Biochemist: The target is an archaeal uridylate kinase, with this sequence: MKIVIKIGGSLIQPGEEIDLELVSKYAEIIRRLKREGHQLVIVVGGGVIARKYIEAMRKLEAPESICDLLGIKITRLNAYILISAVGDDVYPKVPESLEEAISVFSMGKIVVMGGLQPGQSTNAVAALLAESIRADILVNATTVDGVYTAPPETPGAKKLAQVTTEQLMEIMRSSTEFKAGEYRLFDPLAILIVRRAKLLVKIVDGRNPQNVLKAIKGEKVGTTIIP

The starting nanobody, numbered sequentially along its chain, is: EVQLQASGGGFVQPGGSLRLSCAASGYTIRFLPMGWFRQAPGKEREFVSAIANIDGTDTYYADSVKGRFTISRDNSKNTVYLQMNSLRAEDTATYYCAPYVIDDPIRSPENYGYWGQGTQVTVSS

Structure prediction before any mutation:
Amino acid sequence: MKIVIKIGGSLIQPGEEIDLELVSKYAEIIRRLKREGHQLVIVVGGGVIARKYIEAMRKLEAPESICDLLGIKITRLNAYILISAVGDDVYPKVPESLEEAISVFSMGKIVVMGGLQPGQSTNAVAALLAESIRADILVNATTVDGVYTAPPETPGAKKLAQVTTEQLMEIMRSSTEFKAGEYRLFDPLAILIVRRAKLLVKIVDGRNPQNVLKAIKGEKVGTTIIP
Amino acid sequence: EVQLQASGGGFVQPGGSLRLSCAASGYTIRFLPMGWFRQAPGKEREFVSAIANIDGTDTYYADSVKGRFTISRDNSKNTVYLQMNSLRAEDTATYYCAPYVIDDPIRSPENYGYWGQGTQVTVSS
């Protein structure tokens, strides 16, 4: 299969320390999927350190586009950590353009990358890669176990087994004032790309990396986004 | 709008067979857990069968239909089937297919959505 895996940066760096145990578990899963004959692109987010740097830049009154550039650089640092953990079958550089990533993928190497452009989330980057390589699945490994009808702390909130792109857009709009930190599962740009490309997307709890394998096997896990 | 179309119902004698189909236009069902339910007049909608995984190996059946009904899927045709063998008068109902929407017990109709029109199955001598 052609697989794109988005690994949330908060999984790699949940606090001040890098979670090397979890990084090692993801590296093993990536090597296993490669040995099984899958073609892989991994997109990594920024995590806690990206937020710290962006907050500092905002206090210095930097424009948002410059803050975004710094965030991108931090996602690429996280990508290098994962490249080092995976080892031999991975392209040893973080691609900085869509064209470079597609070229490396066509050579049969594992691609590990971060952000591309200011104003784009790593969710949108993962969706763009999935569209460009005609991926069979995009697995979004995050710090929640799926999409809920309202923020999980809300009374009566239910975990959804599946959600349409229209429903997801409405859930994200109505949740604009939820607690900082992490109900932001997919931004509008990422949702639009998923819809236009008719991508299969599964959102899973990435704190258990086995959930990525379950999603790829087509098992009932997390939430499926229906384009 | 999502639209699910159940078809293949009809009149059949006891002991007979029917094959129901569930198809969707403009909506990919091949990645979704899918269920069959039935409702006789004056009764609540009851669980018949579900198919939970993409390759069709994770299946569920109500005790009343186990061994007689087989759920399957053809993902190239975006279709789910219910093969009904050894039909009985008590199988008479409108049969519905629906995708699994809420991540709670797979046998409960409250956890399914996008209910379309059903197909009538009548088992009578």

Structural biologist: Every structure and binding outcome here is predicted, and none is measured.

Biochemist: What happens with Pro33His in CDR1, Asp55Asn in CDR2, and Asp104Glu and Pro105Asp in CDR3?

Structural biologist: The variant ranks better and becomes the current lead. Pro33 lay against the target's Lys220. His33 keeps that contact, reaches Ala161 and hydrogen-bonds to Gln162 through its backbone, plausibly because histidine has the amide hydrogen that proline lacks. Glu104 preserves a salt bridge to the target's Lys158, Asn55 grazes Lys217, and position 105 stays uninvolved. The nanobody also repositions, giving its Phe31 more hydrophobic contact, so no single mutation can take the credit.

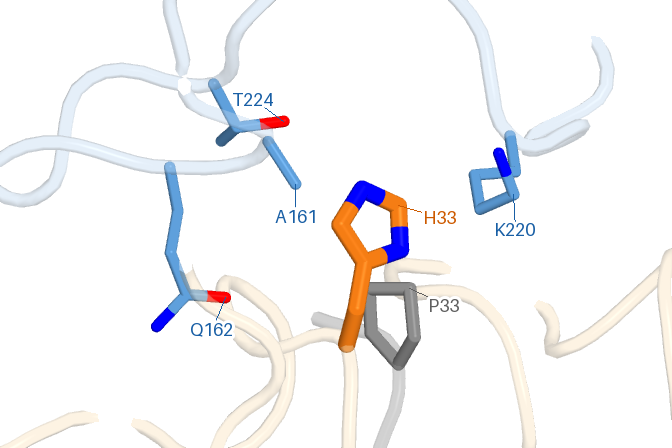
Pro33His beside the target's Ala161, Gln162, Lys220 and Thr224, with the old side chain gray, the new one orange and target residues blue. Here and below, any dashes link polar atoms that lie close in one sampled model; the text goes by what most predictions agree on, which may be fewer bonds.

Biochemist: How about Phe31Tyr, Asn55Phe and Val101Leu?

Structural biologist: That ranks far worse, with no reliable placement on the target. In the current lead, Phe31 rests on the target's Leu199, Leu200, Ile226 and Pro227, a nonpolar patch that might dislike a hydroxyl. Val101 makes a backbone hydrogen bond with the target's Ala161, and Asn55 is peripheral. Any of the mutations could be responsible.

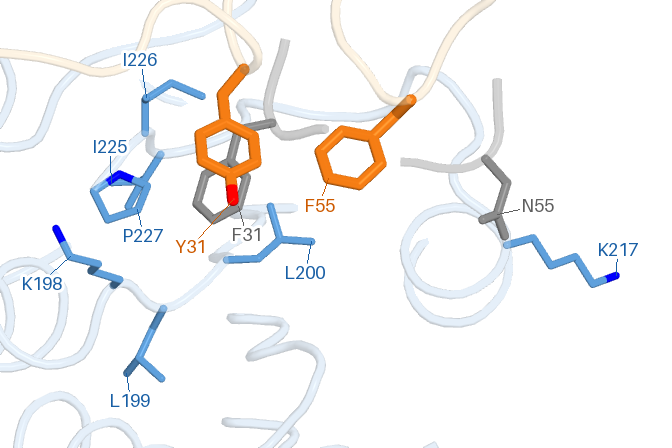
Phe31Tyr and Asn55Phe, shown with target residues including Leu200, Lys217 and Ile226.

Biochemist: And Phe31Trp, Leu32Phe and Tyr100Arg?

Structural biologist: Another large predicted loss, and the binding mode is uncertain. Phe31 and Leu32 both lean on the target's Ile226, so enlarging them together may crowd it. Tyr100 lies against the target's Ala161 and Lys220, where arginine would bring like charges together. Both explanations are inferences from the current lead.

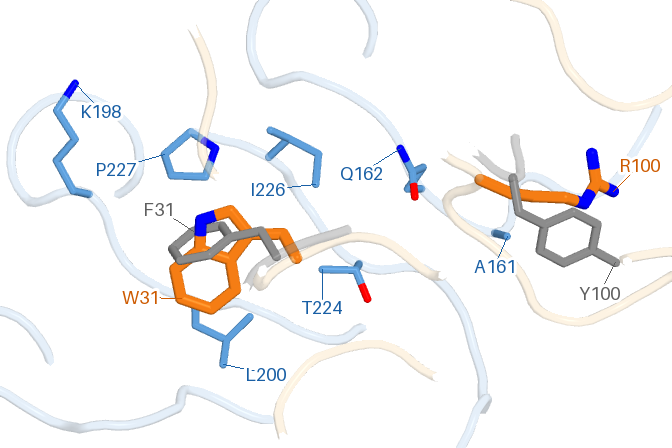
Phe31Trp and Tyr100Arg laid onto the earlier design's pose, with target residues including Ala161, Gln162, Leu200 and Ile226.

Biochemist: What do Arg30Tyr, His33Leu and Ile54Ser do?

Structural biologist: The ranking is essentially unchanged, so the current lead stays. Leu33 keeps the backbone hydrogen bond to the target's Gln162 and the contact with Lys220. Ser54 trades isoleucine's packing against the target's Leu200, Lys202 and Gly218 for hydrogen bonds to the Gly218 backbone. Tyr30 makes no lasting contact, but Arg30 made little. The gains and losses may simply cancel.

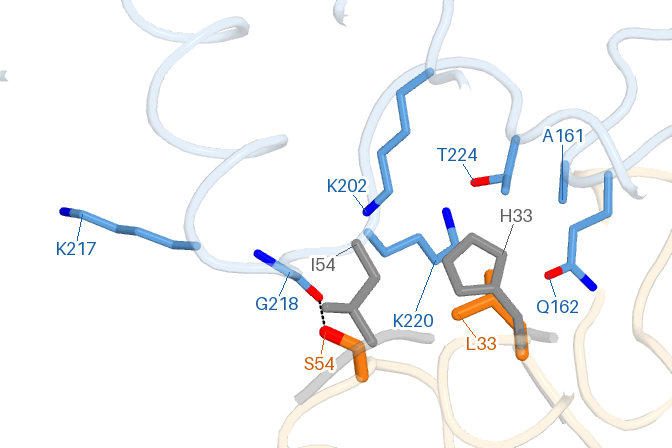
His33Leu and Ile54Ser near the target's Gln162, Lys202, Gly218 and Lys220.

Biochemist: What about Arg30Ser with Ile54Met?

Structural biologist: This pair ranks far worse. Ser30 loses arginine's faint contact with the target's Asp136 and Leu200. Met54 still meets the target's Leu200 and Gly218, adding a backbone hydrogen bond but leaving Lys202. Elsewhere, the binder's Phe31 slips off Leu199 and Ile226, and His33 off Ala161. That loosening of CDR1 may matter, though the local changes hardly explain so large a drop.

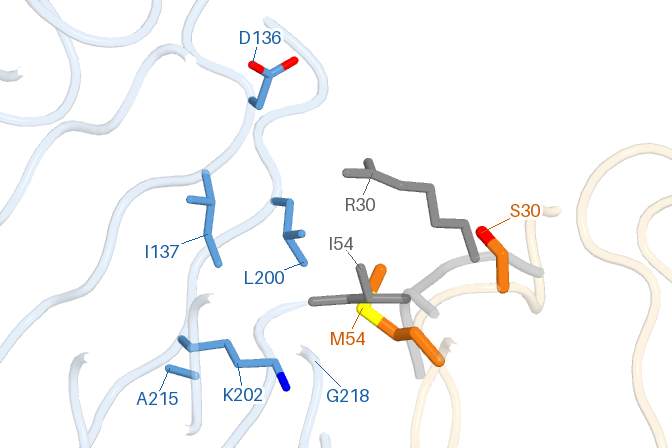
Ile54Met and Arg30Ser with the target's Asp136, Leu200, Lys202 and Gly218.

Biochemist: Suppose Ile54Met is paired with Ala52Leu instead.

Structural biologist: That brings a predicted gain, and both mutations join the current lead. Leu52 contacts the target's Lys220 as alanine did, perhaps covering more of its hydrocarbon stem, while Met54 only skims Gly218. The nanobody settles differently: Phe31 leaves the target's Leu199, Leu200 and Pro227 and meets Gln162, and Leu32 gains a backbone hydrogen bond to Gln162 and contact with Thr224. Evidently the effect of Met54 cannot be judged apart from its companions.

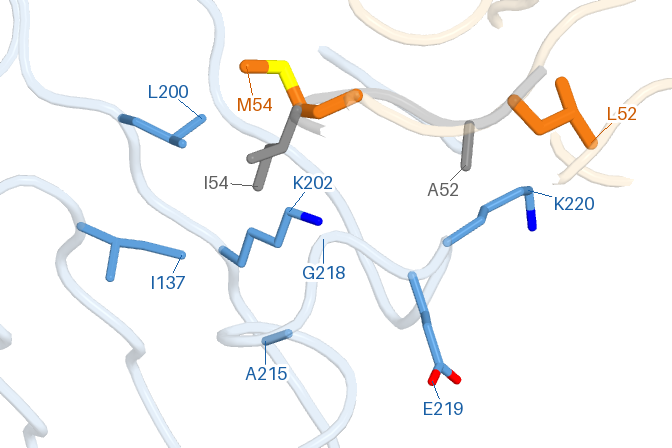
Ile54Met and Ala52Leu near the target's Leu200, Gly218, Glu219 and Lys220.

Biochemist: How does His33Leu fare with Asp103Phe?

Structural biologist: It ranks worse. Asp103 formed salt bridges with the target's Lys159 and Lys220. Phe103 keeps the backbone hydrogen bond to Lys159 and spreads over Lys220, Val221 and Gly222, but has no charge. Leu33 also loses histidine's contact with Lys220. The extra packing seems a poor exchange for a carboxylate between lysines, although either mutation could contribute.

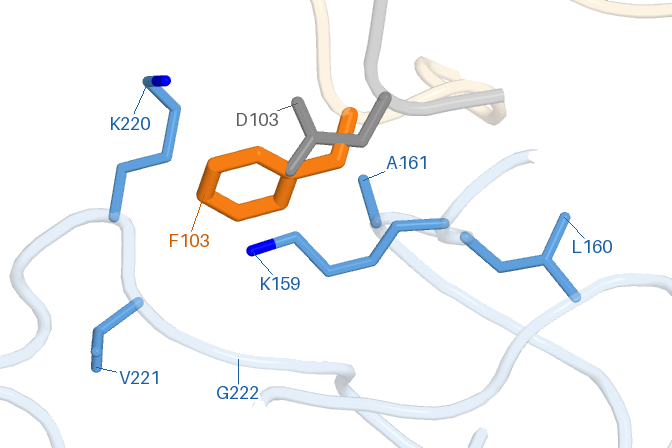
Asp103Phe among the target's Lys159, Ala161, Lys220, Val221 and Gly222.

Biochemist: And Arg30Leu, Met54Thr and Asp103Val?

Structural biologist: The predicted loss is large, and no dependable complex emerges. Arg30 and Met54 only brushed the target, whereas Asp103 paired with its Lys159 and Lys220. Valine cannot form those salt bridges, making it the natural suspect, but it isn't tested alone.

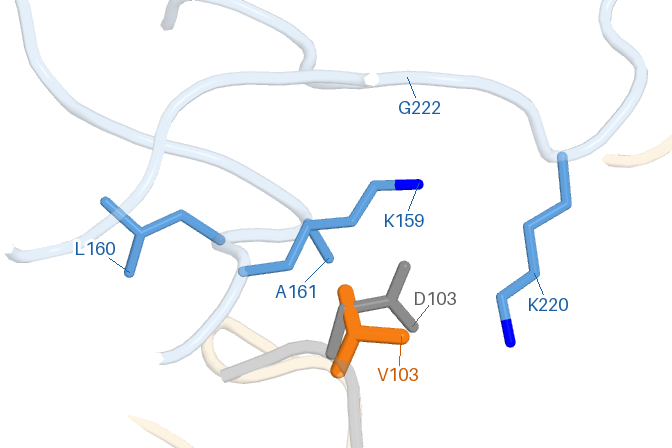
Asp103Val beside the target's Lys159, Ala161 and Lys220.

Biochemist: What comes of Arg30Lys, Phe31Ile, Tyr100Trp and Tyr114Phe?

Structural biologist: They rank worse together. Ile31 keeps the target's Ile226 but loses Gln162 and Thr164, which the phenyl ring covered. Phe114 lacks tyrosine's hydroxyl and drops the hydrogen bond to the target's Gln167. Trp100 reproduces tyrosine's contacts and Lys30 remains marginal, so positions 31 and 114 look the likelier causes.

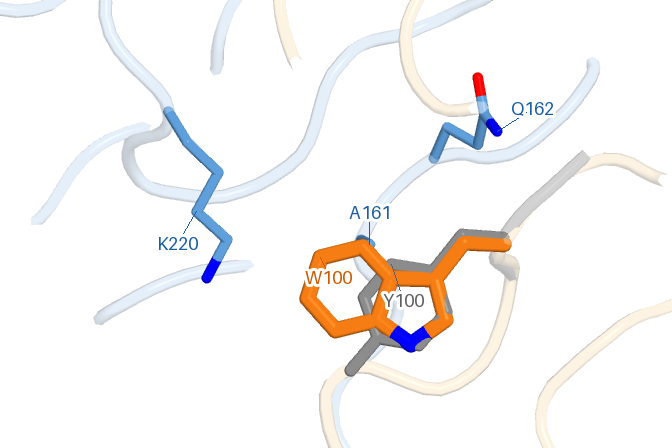
Tyr100Trp against the target's Ala161, Gln162 and Lys220.

Biochemist: What about Leu52Trp, Val101Glu and Ile102Trp?

Structural biologist: The variant ranks far worse and has no trustworthy docked structure. Leu52 sat against the target's Lys220, Ile102 against Lys158, and Val101 bonded backbone to backbone with Ala161. Bulky tryptophans and a new charge could disturb that close approach, but the predictions don't show how.

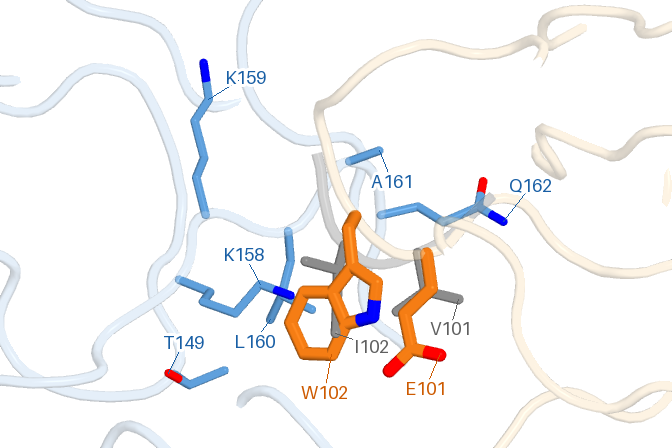
Ile102Trp and Val101Glu near the target's Lys158, Lys159, Ala161 and Gln162.

Biochemist: And Phe31Ala, Asp58Pro and Pro99Gly?

Structural biologist: A large predicted loss, with the nanobody's position left unresolved. Alanine removes the ring that covered the target's Gln162, Thr164 and Ile226. Asp58 and Pro99 made only glancing contact, but adding a proline and swapping another for flexible glycine could reshape the loops.

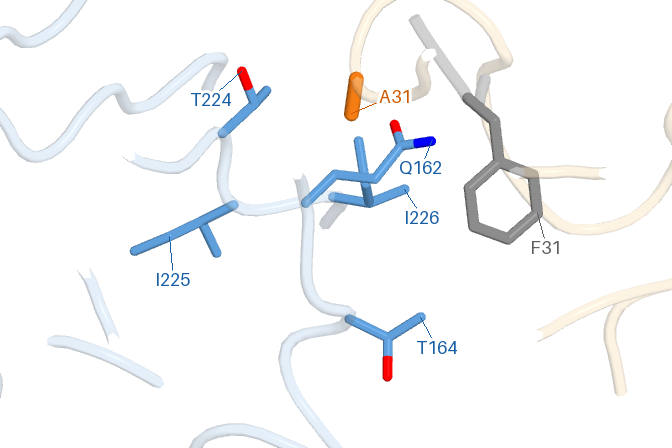
Phe31Ala laid onto the earlier design's pose, by the target's Gln162, Thr164 and Ile226.

Biochemist: How do Phe31Val and Tyr114His compare with the current lead?

Structural biologist: They rank worse. Val31 scarcely reaches the target's Gln162 and Ile226 and loses Thr164. His114 fails to keep the hydrogen bond to the target's Gln167, and the binder's Tyr100 comes off Lys220. Both new side chains may be too short, and their effects can't be separated.

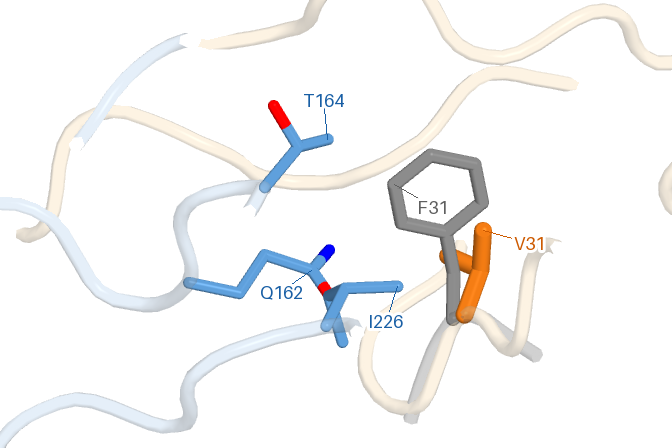
Phe31Val facing the target's Gln162, Thr164 and Ile226.

Biochemist: What happens with Ile29Pro and Asn53Phe?

Structural biologist: The ranking is far worse. Phe53 finds the target's Leu200 and Lys202, whereas asparagine only grazed Gly218 and Glu219. But Pro29 gives up light contact with Ile226 and Pro227, the binder's Phe31 loses Gln162, and His33 loses Lys220. Proline may distort CDR1, or the new ring may pull the nanobody askew.

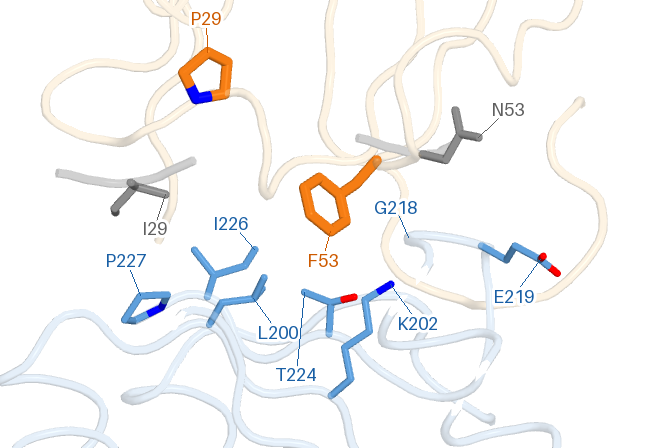
Asn53Phe and Ile29Pro with the target's Leu200, Lys202, Ile226 and Pro227.

Biochemist: And Asn53Asp, Pro99Ala and Pro109Ala?

Structural biologist: This variant ranks better and takes over as the current lead. Asp53 remains at the fringe of the target's Gly218 and Glu219, Ala99 at the fringe of Gln162, and position 109 stays uninvolved. The binder's Asn55 gains a hydrogen bond to the target's Lys217 backbone, but that also appeared in variants that ranked worse. Removing prolines might let CDR3 relax; the contacts don't explain the gain.

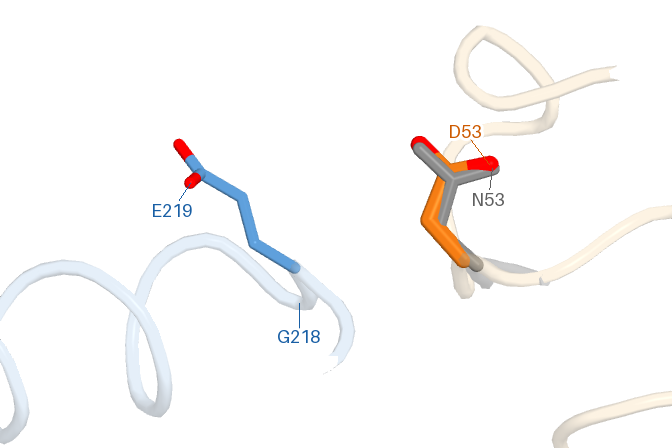
Asn53Asp next to the target's Gly218 and Glu219.

Biochemist: What do Thr28Glu, His33Leu, Asp53Tyr and Met54Tyr give?

Structural biologist: A large predicted loss, despite new contacts. Glu28 forms a salt bridge with the target's Lys198, Tyr53 lies against Gly218 and Glu219, and Tyr54 reaches Ile137 and the Ile216 backbone. However, methionine's backbone hydrogen bond with Gly218 goes. Leu33 loses histidine's contact with Lys220 and hydrogen bond to Thr224, while the binder's Phe31 and Leu32 lose interactions with Gln162. Additions at the rim apparently don't repay losses at the center.

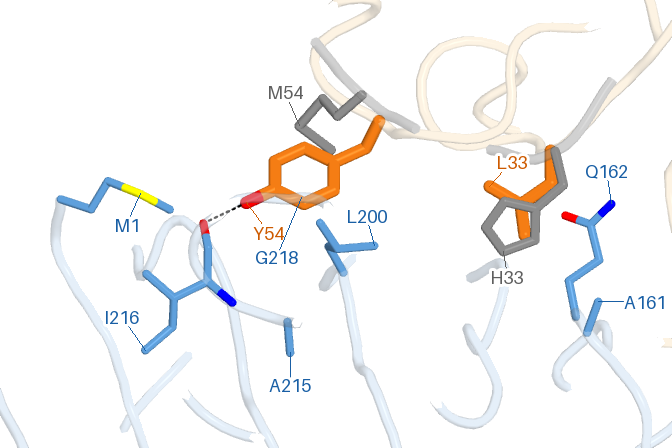
Met54Tyr and His33Leu with the target's Gln162, Leu200, Ile216 and Gly218.

Biochemist: How about Arg30Tyr with Tyr100Phe?

Structural biologist: That ranks far worse. Phe100 still contacts the target's Ala161 and Lys220, but the backbone hydrogen bond to Gln162 disappears. Tyr30 settles on the target's Leu200, and the nanobody moves, with Phe31 leaving Gln162 and Leu32 losing its hydrogen bond there. Since backbone atoms made the lost bonds, that movement may matter more than the missing hydroxyl. Tyr30 was tolerated in an earlier combination, so blame remains unclear.

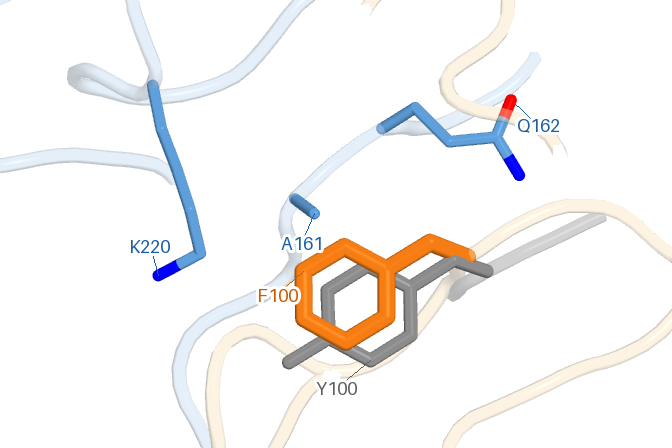
Tyr100Phe beside the target's Ala161, Gln162 and Lys220.

Biochemist: Which design is best overall?

Structural biologist: The one carrying Pro33His, Ala52Leu, Asn53Asp, Ile54Met, Asp55Asn, Pro99Ala, Asp104Glu, Pro105Asp and Pro109Ala. It ranks far better than the start, and its interface is predicted with confidence. Its sequence is: EVQLQASGGGFVQPGGSLRLSCAASGYTIRFLHMGWFRQAPGKEREFVSAILDMNGTDTYYADSVKGRFTISRDNSKNTVYLQMNSLRAEDTATYYCAAYVIDEDIRSAENYGYWGQGTQVTVSS

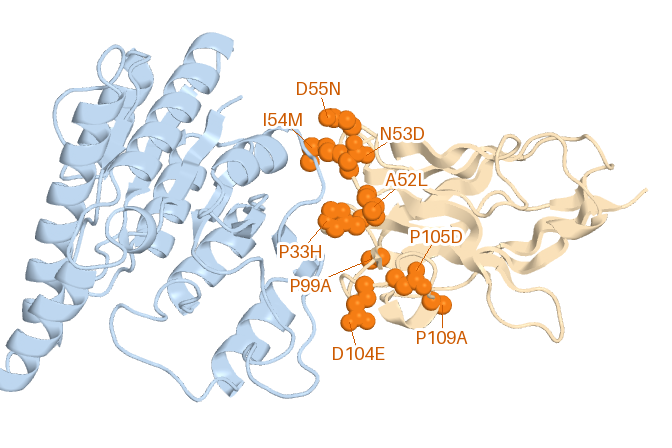
The whole final complex, with the target pale blue, the binder pale orange and side chains that differ from the start as orange spheres.

Biochemist: So what does this target want from a binder?

Structural biologist: The predictions favor close backbone contact with the target's Lys159 to Gln162 stretch. The binder's Val101 and Asp103 pair with its main chain, and the backbones of Leu32, His33 and Tyr100 hydrogen-bond to Gln162. Among binder side chains, they favor phenylalanine at 31 over the target's Thr164 and Ile226, and histidine at 33, which can both pack and hydrogen-bond to Thr224. The target's lysines suit carboxylates at 103 and 104, with Leu52 and Tyr100 against Lys220 and Ile102 against Lys158. Met54 and Asn55 hold the edge through the target's Gly218 and Lys217 backbone.

The predictions disfavor replacing Phe31, removing the charge at 103, crowding the interface with bulky aromatics, and gaining peripheral contacts at the expense of Gln162. Because every variant combines mutations, these preferences are inferred from patterns, and none is established for a single position.